Engineer: What is the target, and where does the binder sit?

Analyst: It is a helix-turn-helix domain-containing protein from Flavobacteriales, possibly just one domain of it. The site spans two helical stretches and the loop between them. All structures and binding effects here come from computation, not measurement.

Engineer: The target sequence is MSTIQFIGTTPNDLINQIKDEIIPSLRNELSAEFQPKEPTKYLSIAEVCEMLQIDRGTLANWRKKKILTAYGIENRVFFKRSEIDDYITQNKLN

The starting nanobody is DVQLQESGGGLVQAGGSLRLSCAASGSGFGFFMMGWWRQAPGKEREFVARIYRSGNTLLADSVKGRFTISIDSAENTLALQMNRLKPEDTAVYYCFAFNSREYWGQGTQVTVSS

Folding the sequences together gives this model.
Amino acid sequence: MSTIQFIGTTPNDLINQIKDEIIPSLRNELSAEFQPKEPTKYLSIAEVCEMLQIDRGTLANWRKKKILTAYGIENRVFFKRSEIDDYITQNKLN
Amino acid sequence: DVQLQESGGGLVQAGGSLRLSCAASGSGFGFFMMGWWRQAPGKEREFVARIYRSGNTLLADSVKGRFTISIDSAENTLALQMNRLKPEDTAVYYCFAFNSREYWGQGTQVTVSS
Repeated sequence: MSTIQFIGTTPNDLINQIKDEIIPSLRNELSAEFQPKEPTKYLSIAEVCEMLQIDRGTLANWRKKKILTAYGIENRVFFKRSEIDDYITQNKLN
Repeated sequence: DVQLQESGGGLVQAGGSLRLSCAASGSGFGFFMMGWWRQAPGKEREFVARIYRSGNTLLADSVKGRFTISIDSAENTLALQMNRLKPEDTAVYYCFAFNSREYWGQGTQVTVSS
């Protein structure tokens, strides 16, 4: 039979160290990892034009140039909200 | 103002590889996206690949699995790795960048012989 010993630490000290130092760090990592992401939201042509303050001709040119990507759903054209937000964020940093 | 300069074009046999580069000069701007377009003789300019500053990429179906696009946004240097080249990839390749305005390079010739 082998025995493992913790030098300089009592069982209660080890438990307190785990409780005070390790569990909060793990909880923070787990909470960040398990936070739900916002659902993907799609925007219409009209909504994108309003958000970006551009006309439909400008948006059509940007679609053609692959500046923004359009998705087709049942004869309708949509844009991912996250891609529009990325564009807006880029312009705010400039 | 902003100028885009392509390099790395040339003549290569079918099945070969080339790496195109595009350097932005005179730019104090970060571009929202950069990309590559190409134009074969007698055809309209067509999309090849683009990359957002975030790293998100899009490639044309005709080049998926063969071409890879990358960017160093700190240096505004764009690259296109072209593998398994085909004669139909023969074209002038243009660097494109967008930051509220469109910027185009002068183009670099890629010729793929069979």

Numbering sequentially along each chain, what touches what?

Analyst: The binder's Phe32, Met33, Phe96 and Phe98 gather around the target's loop residue Ile67, while its Arg50 and Tyr52 hydrogen-bond to that loop. Framework residues Trp37, Phe47 and Trp104 lie against the target's Lys64 to Lys66, and CDR3 reaches both helical stretches.

Engineer: The first step mutates the binder's Arg53 to Ile, in CDR2. What happens?

Analyst: It is predicted to improve binding. Both side chains rest against the target's Gln90, so that contact seems not to need a charge. Elsewhere, the binder's Asn99 gains a hydrogen bond to Asn91 and its Trp104 leaves Lys65. This becomes the working design.

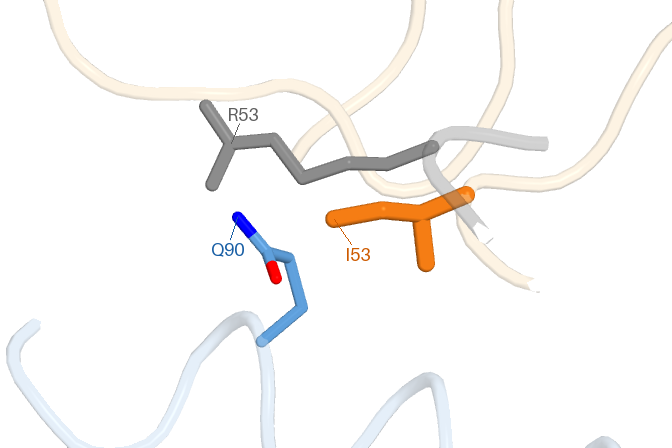
Arg53 to Ile beside Gln90, with the old side chain gray, the new one orange and target residues blue. Here and below, any dashes link polar atoms that lie close in one sampled model; a bond that most other predictions lack is treated as absent in the text.

Engineer: What about Phe32 to Ile, in CDR1?

Analyst: Predicted binding is greatly reduced, and no reliable placement emerges. The phenyl ring lies across the target's Ile67, Leu68, Asp86, Tyr87 and Gln90, a span that a shorter, branched side chain probably cannot cover.

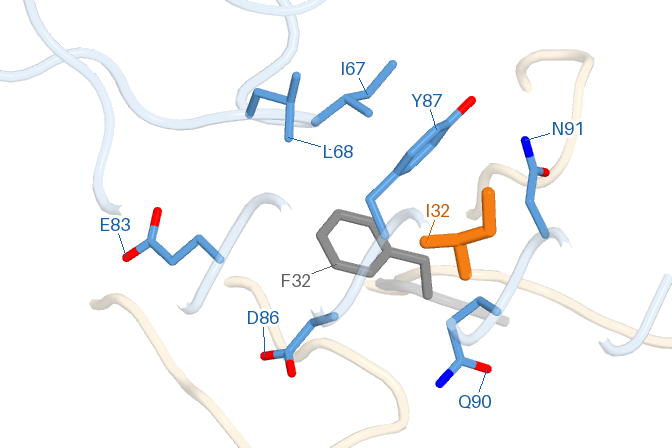
Phe32 to Ile among target residues including Ile67, Asp86 and Tyr87.

Engineer: And Arg50 to Glu in CDR2, with Phe98 to Val in CDR3?

Analyst: The modelled interface deteriorates sharply, leaving the binder's position uncertain. Arg50 hydrogen-bonds to the target's Thr69, and Phe98 nestles against Trp62, Ile67 and Tyr87. Either the charge reversal or the lost ring could be responsible.

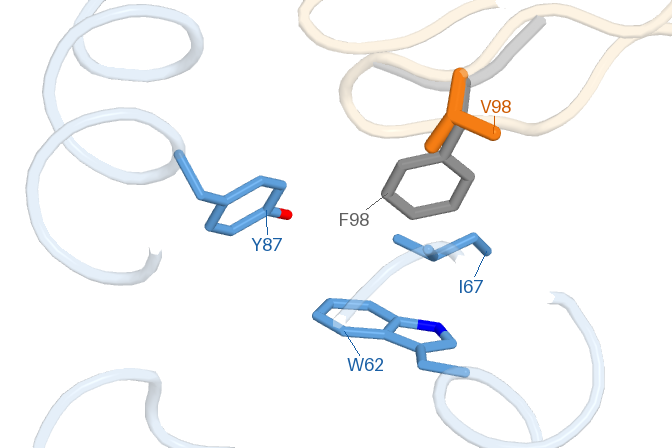
Phe98 to Val, overlaid on the earlier pose, with target Trp62, Ile67 and Tyr87.

Engineer: Leu58 to Gly in CDR2, together with Glu102 to Ser in CDR3?

Analyst: The pair is predicted to be very damaging, with no trustworthy complex. Leu58 only grazes the target's Lys66, whereas Glu102 hydrogen-bonds to Asn61 and forms a salt bridge with Lys65. Losing the acid is a plausible cause, though the mutations are not separated.

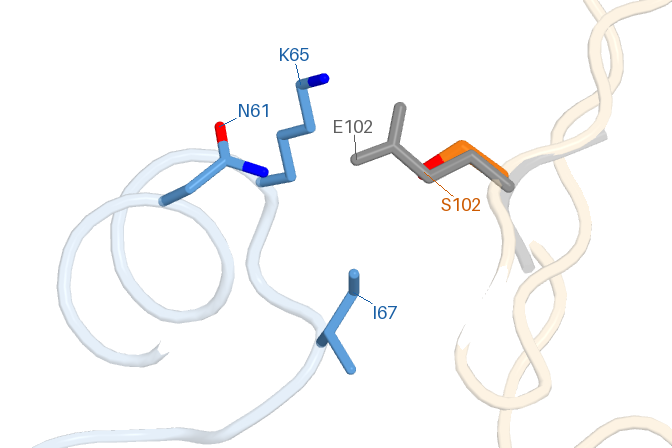
Glu102 to Ser, overlaid on the earlier pose, near target Asn61 and Lys65.

Engineer: How does Met33 to Ala fare, in CDR1?

Analyst: It is predicted to impair binding severely, and the docking becomes unreliable. Methionine leans on the target's Ile67, and alanine's methyl group probably leaves a gap there.

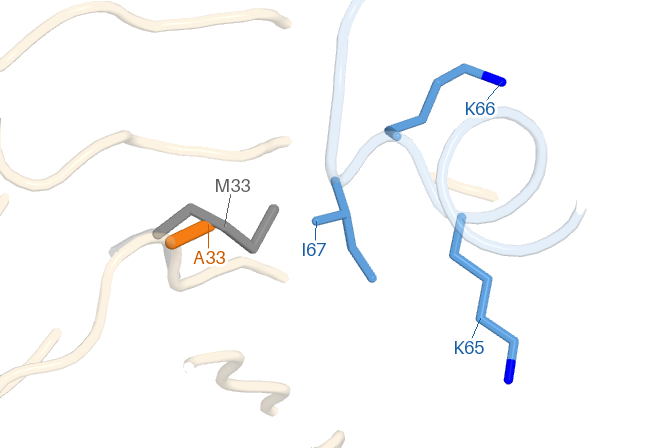
Met33 to Ala near target Lys65, Lys66 and Ile67.

Engineer: Next is Tyr52 to Arg, in CDR2.

Analyst: The modelled interface improves. Tyrosine hydrogen-bonds to the target's Thr69 and to the backbone of Ile67 and Thr69, and rests against Glu83. Arginine keeps all but the Thr69 backbone bond and adds a salt bridge to Glu83, the likely benefit. The binder's Arg50 also gains a bond to the Lys66 backbone, and its Phe96 and Trp104 settle against Lys65. The working design takes this mutation.

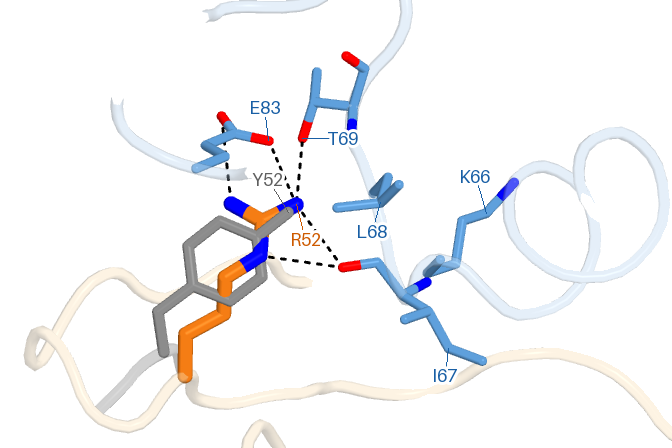
Tyr52 to Arg with target Ile67, Thr69 and Glu83.

Engineer: What does Arg50 to Glu do alone?

Analyst: Predicted binding is heavily reduced, with no dependable arrangement of the chains. Arginine donates hydrogen bonds to the target's Lys66 backbone and Thr69. Glutamate cannot donate to a backbone carbonyl, which may matter more than attraction to nearby lysines.

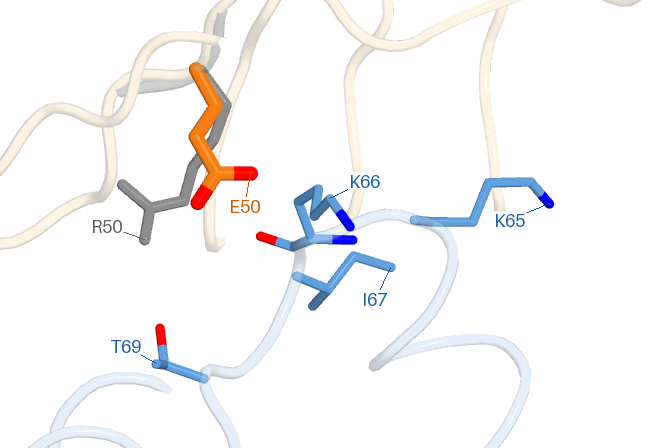
Arg50 to Glu, overlaid on the earlier pose, near target Lys66 and Thr69.

Engineer: And Ser100 to Asn, in CDR3?

Analyst: This is predicted to impair binding. Serine just brushes the target's Tyr87, and asparagine brushes both Tyr87 and Asn91. Such faint contacts do not explain the drop.

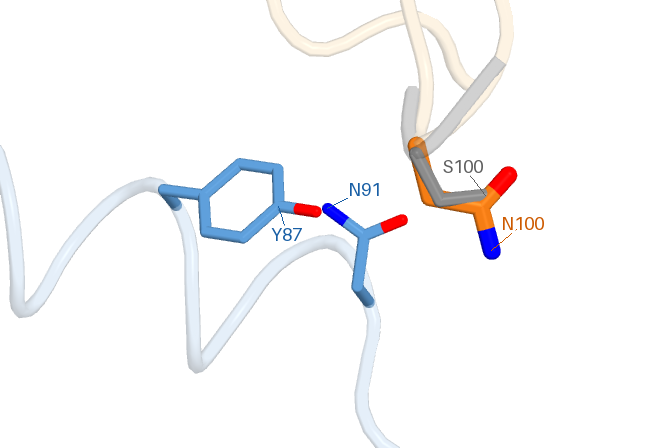
Ser100 to Asn beside target Tyr87 and Asn91.

Engineer: What about its neighbor, Asn99 to Phe?

Analyst: The modelled interface deteriorates badly, and the binder finds no convincing position. Asparagine hydrogen-bonds to the target's Asn91. A phenyl ring cannot, and may be too bulky for this polar spot.

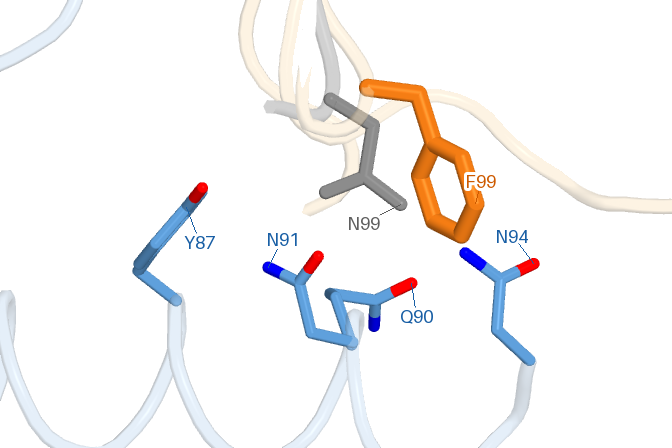
Asn99 to Phe near target Tyr87, Asn91 and Asn94.

Engineer: Phe32 to Trp, combined with Ile53 to Leu?

Analyst: Together they are predicted to be damaging. Tryptophan hydrogen-bonds to the target's Ile67 backbone and reaches Glu83 and Gln90, but gives up phenylalanine's packing on Ile67 and Leu68. Leucine meets Gln90 more loosely than isoleucine. The binder's Arg50 and Asn99 also lose their hydrogen bonds, suggesting a shifted fit that either mutation could cause.

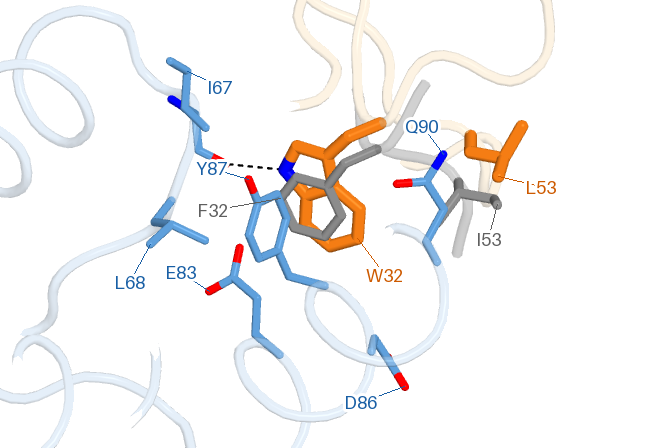
Phe32 to Trp and Ile53 to Leu with target Ile67, Glu83 and Gln90.

Engineer: Phe32 to Leu, with Glu102 to Arg?

Analyst: Predicted binding is drastically reduced, and the complex is left undefined. Leucine removes the ring from the target's Ile67 and Tyr87, while arginine puts a positive charge where glutamate pairs with Lys65. Both could contribute.

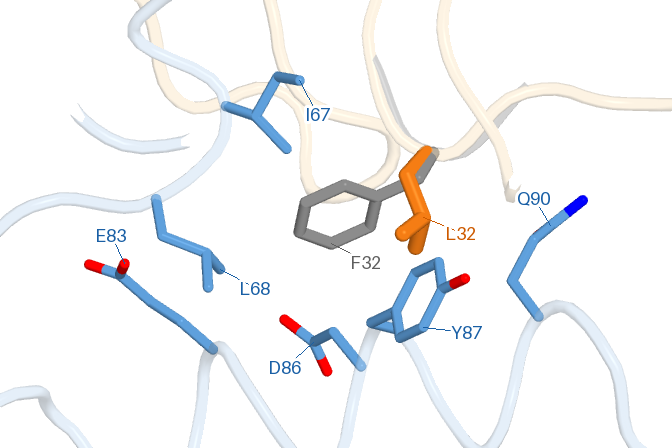
Phe32 to Leu, overlaid on the earlier pose, with target Ile67, Leu68 and Tyr87.

Engineer: Phe32 to Tyr, with Ser100 to Arg?

Analyst: This combination is predicted to be advantageous. Tyrosine keeps the ring's contacts with the target's Ile67, Leu68, Asp86 and Tyr87 and adds a hydrogen bond to the Glu83 backbone. Arginine lies against Asn91, whereas serine only skims Tyr87. Either may supply the gain, and both enter the working design.

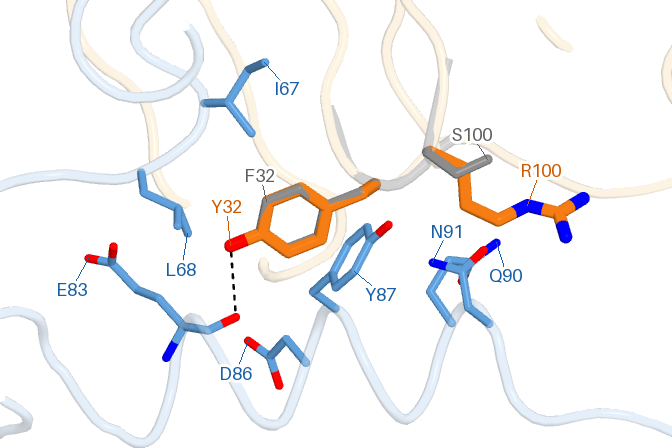
Phe32 to Tyr and Ser100 to Arg with target Glu83, Tyr87 and Asn91.

Engineer: How about Glu102 to Phe?

Analyst: It is predicted to impair binding greatly, leaving no credible docking. Phenylalanine can replace neither the hydrogen bond to the target's Asn61 nor the salt bridge to Lys65. This lone mutation strengthens the case for an acid here.

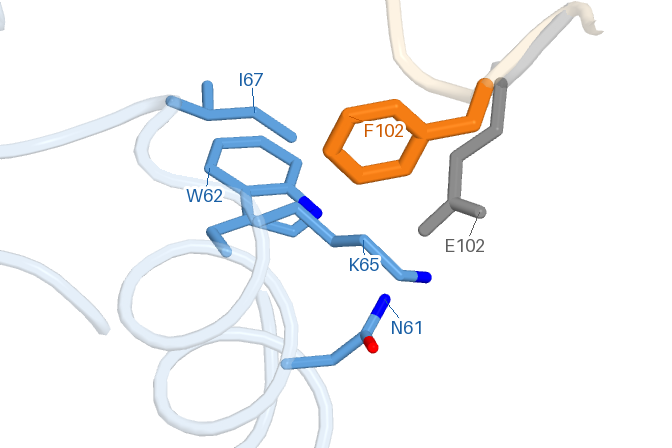
Glu102 to Phe, overlaid on the earlier pose, near target Asn61 and Lys65.

Engineer: And Arg50 to Asp?

Analyst: The modelled interface deteriorates markedly. Aspartate hardly reaches the target's Lys66, and the binder's Arg52 takes over the backbone bond there while losing Thr69. The binder's Tyr32 also loses Leu68 and its bond to Glu83. Arg50 thus seems to hold its neighbors in place.

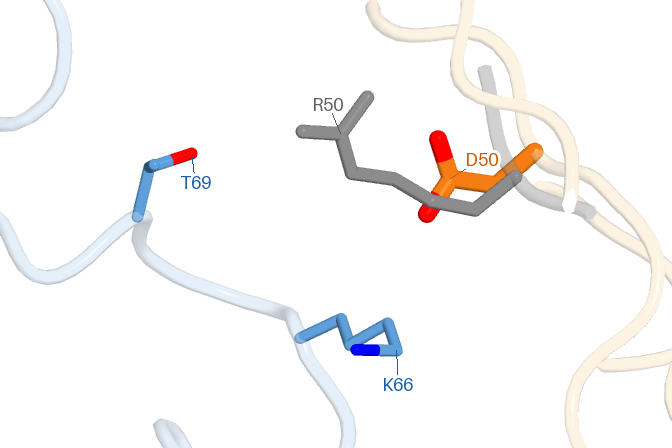
Arg50 to Asp with target Lys66 and Thr69.

Engineer: What follows from Tyr32 to Asp?

Analyst: Predicted binding is much reduced, and the placement is unreliable. Aspartate removes the ring from the target's Ile67, Leu68 and Tyr87 and brings negative charge near Glu83 and Asp86, which probably repel it.

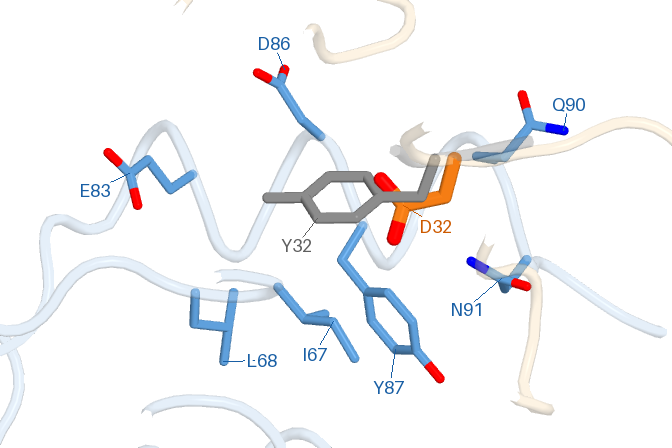
Tyr32 to Asp near target Ile67, Glu83 and Asp86.

Engineer: Arg52 to Pro?

Analyst: That is predicted to be highly damaging, with no settled complex. Proline cannot make arginine's hydrogen bonds to the target's Ile67 and Thr69 or its salt bridge to Glu83, and it may distort CDR2.

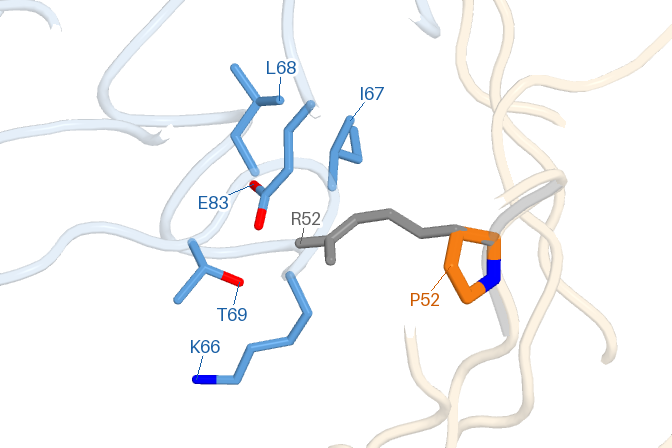
Arg52 to Pro, overlaid on the earlier pose, with target Ile67, Thr69 and Glu83.

Engineer: And Tyr32 to His?

Analyst: The modelled interface deteriorates steeply, and the binder's location becomes doubtful. Histidine is aromatic but smaller and more polar, so it probably cannot both cover the target's Ile67 and Leu68 and reach the Glu83 backbone.

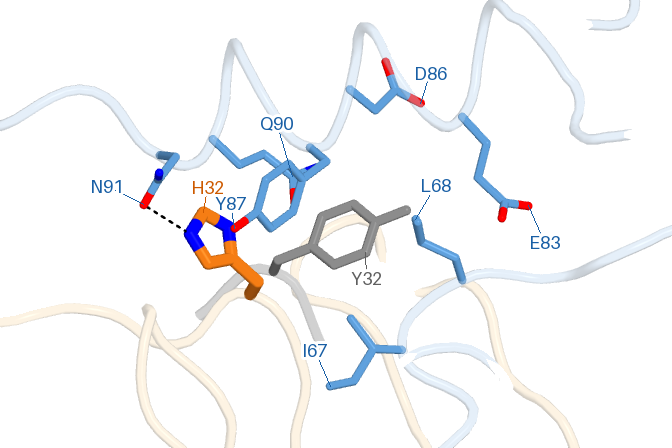
Tyr32 to His near target Ile67, Leu68 and Glu83.

Engineer: What about Phe31 to Arg, in CDR1?

Analyst: It is predicted to impair binding strongly, and no reliable fit appears. Phe31 makes only glancing contact with the target's Gln90, so contacts do not explain this. The ring might support the shape of CDR1.

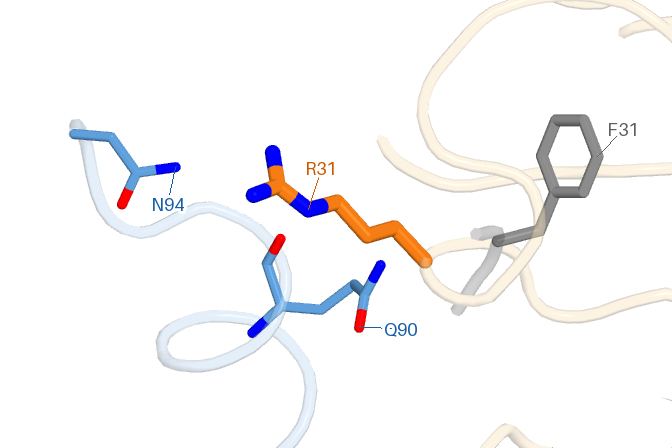
Phe31 to Arg, overlaid on the earlier pose, near target Gln90 and Asn94.

Engineer: Which design comes out best?

Analyst: The working design carrying Phe32 to Tyr, Tyr52 to Arg, Arg53 to Ile and Ser100 to Arg. Its predicted binding is much improved over the start, though confidence in the interface is moderate.

Its sequence is DVQLQESGGGLVQAGGSLRLSCAASGSGFGFYMMGWWRQAPGKEREFVARIRISGNTLLADSVKGRFTISIDSAENTLALQMNRLKPEDTAVYYCFAFNRREYWGQGTQVTVSS

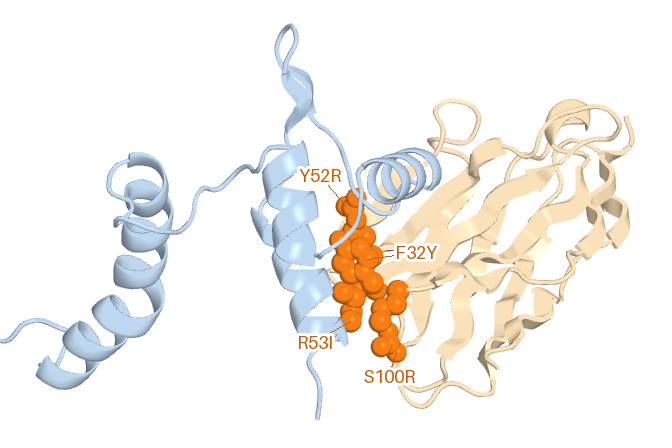
The final complex, with the target pale blue, the binder pale orange and side chains that differ from the start as orange spheres.

Engineer: So what does this target want from a binder?

Analyst: The predictions favor a hydrophobic cluster around the target's Ile67, built from the binder's Met33, Phe96, Phe98 and a tyrosine or phenylalanine at 32. Around it, they favor binder Arg50 for the target's loop backbone, Arg52 for the loop and Glu83, Glu102 for Asn61 and Lys65, and Asn99 for Asn91. Isoleucine at 53 suits the target's Gln90, while arginine at 100 has support only alongside Tyr32.

On the binder, they argue against acids at 50, smaller side chains at 32 or 33, proline at 52, phenylalanine at 99, asparagine at 100 and removing the acid at 102. They also favor keeping Phe31, despite its faint contact.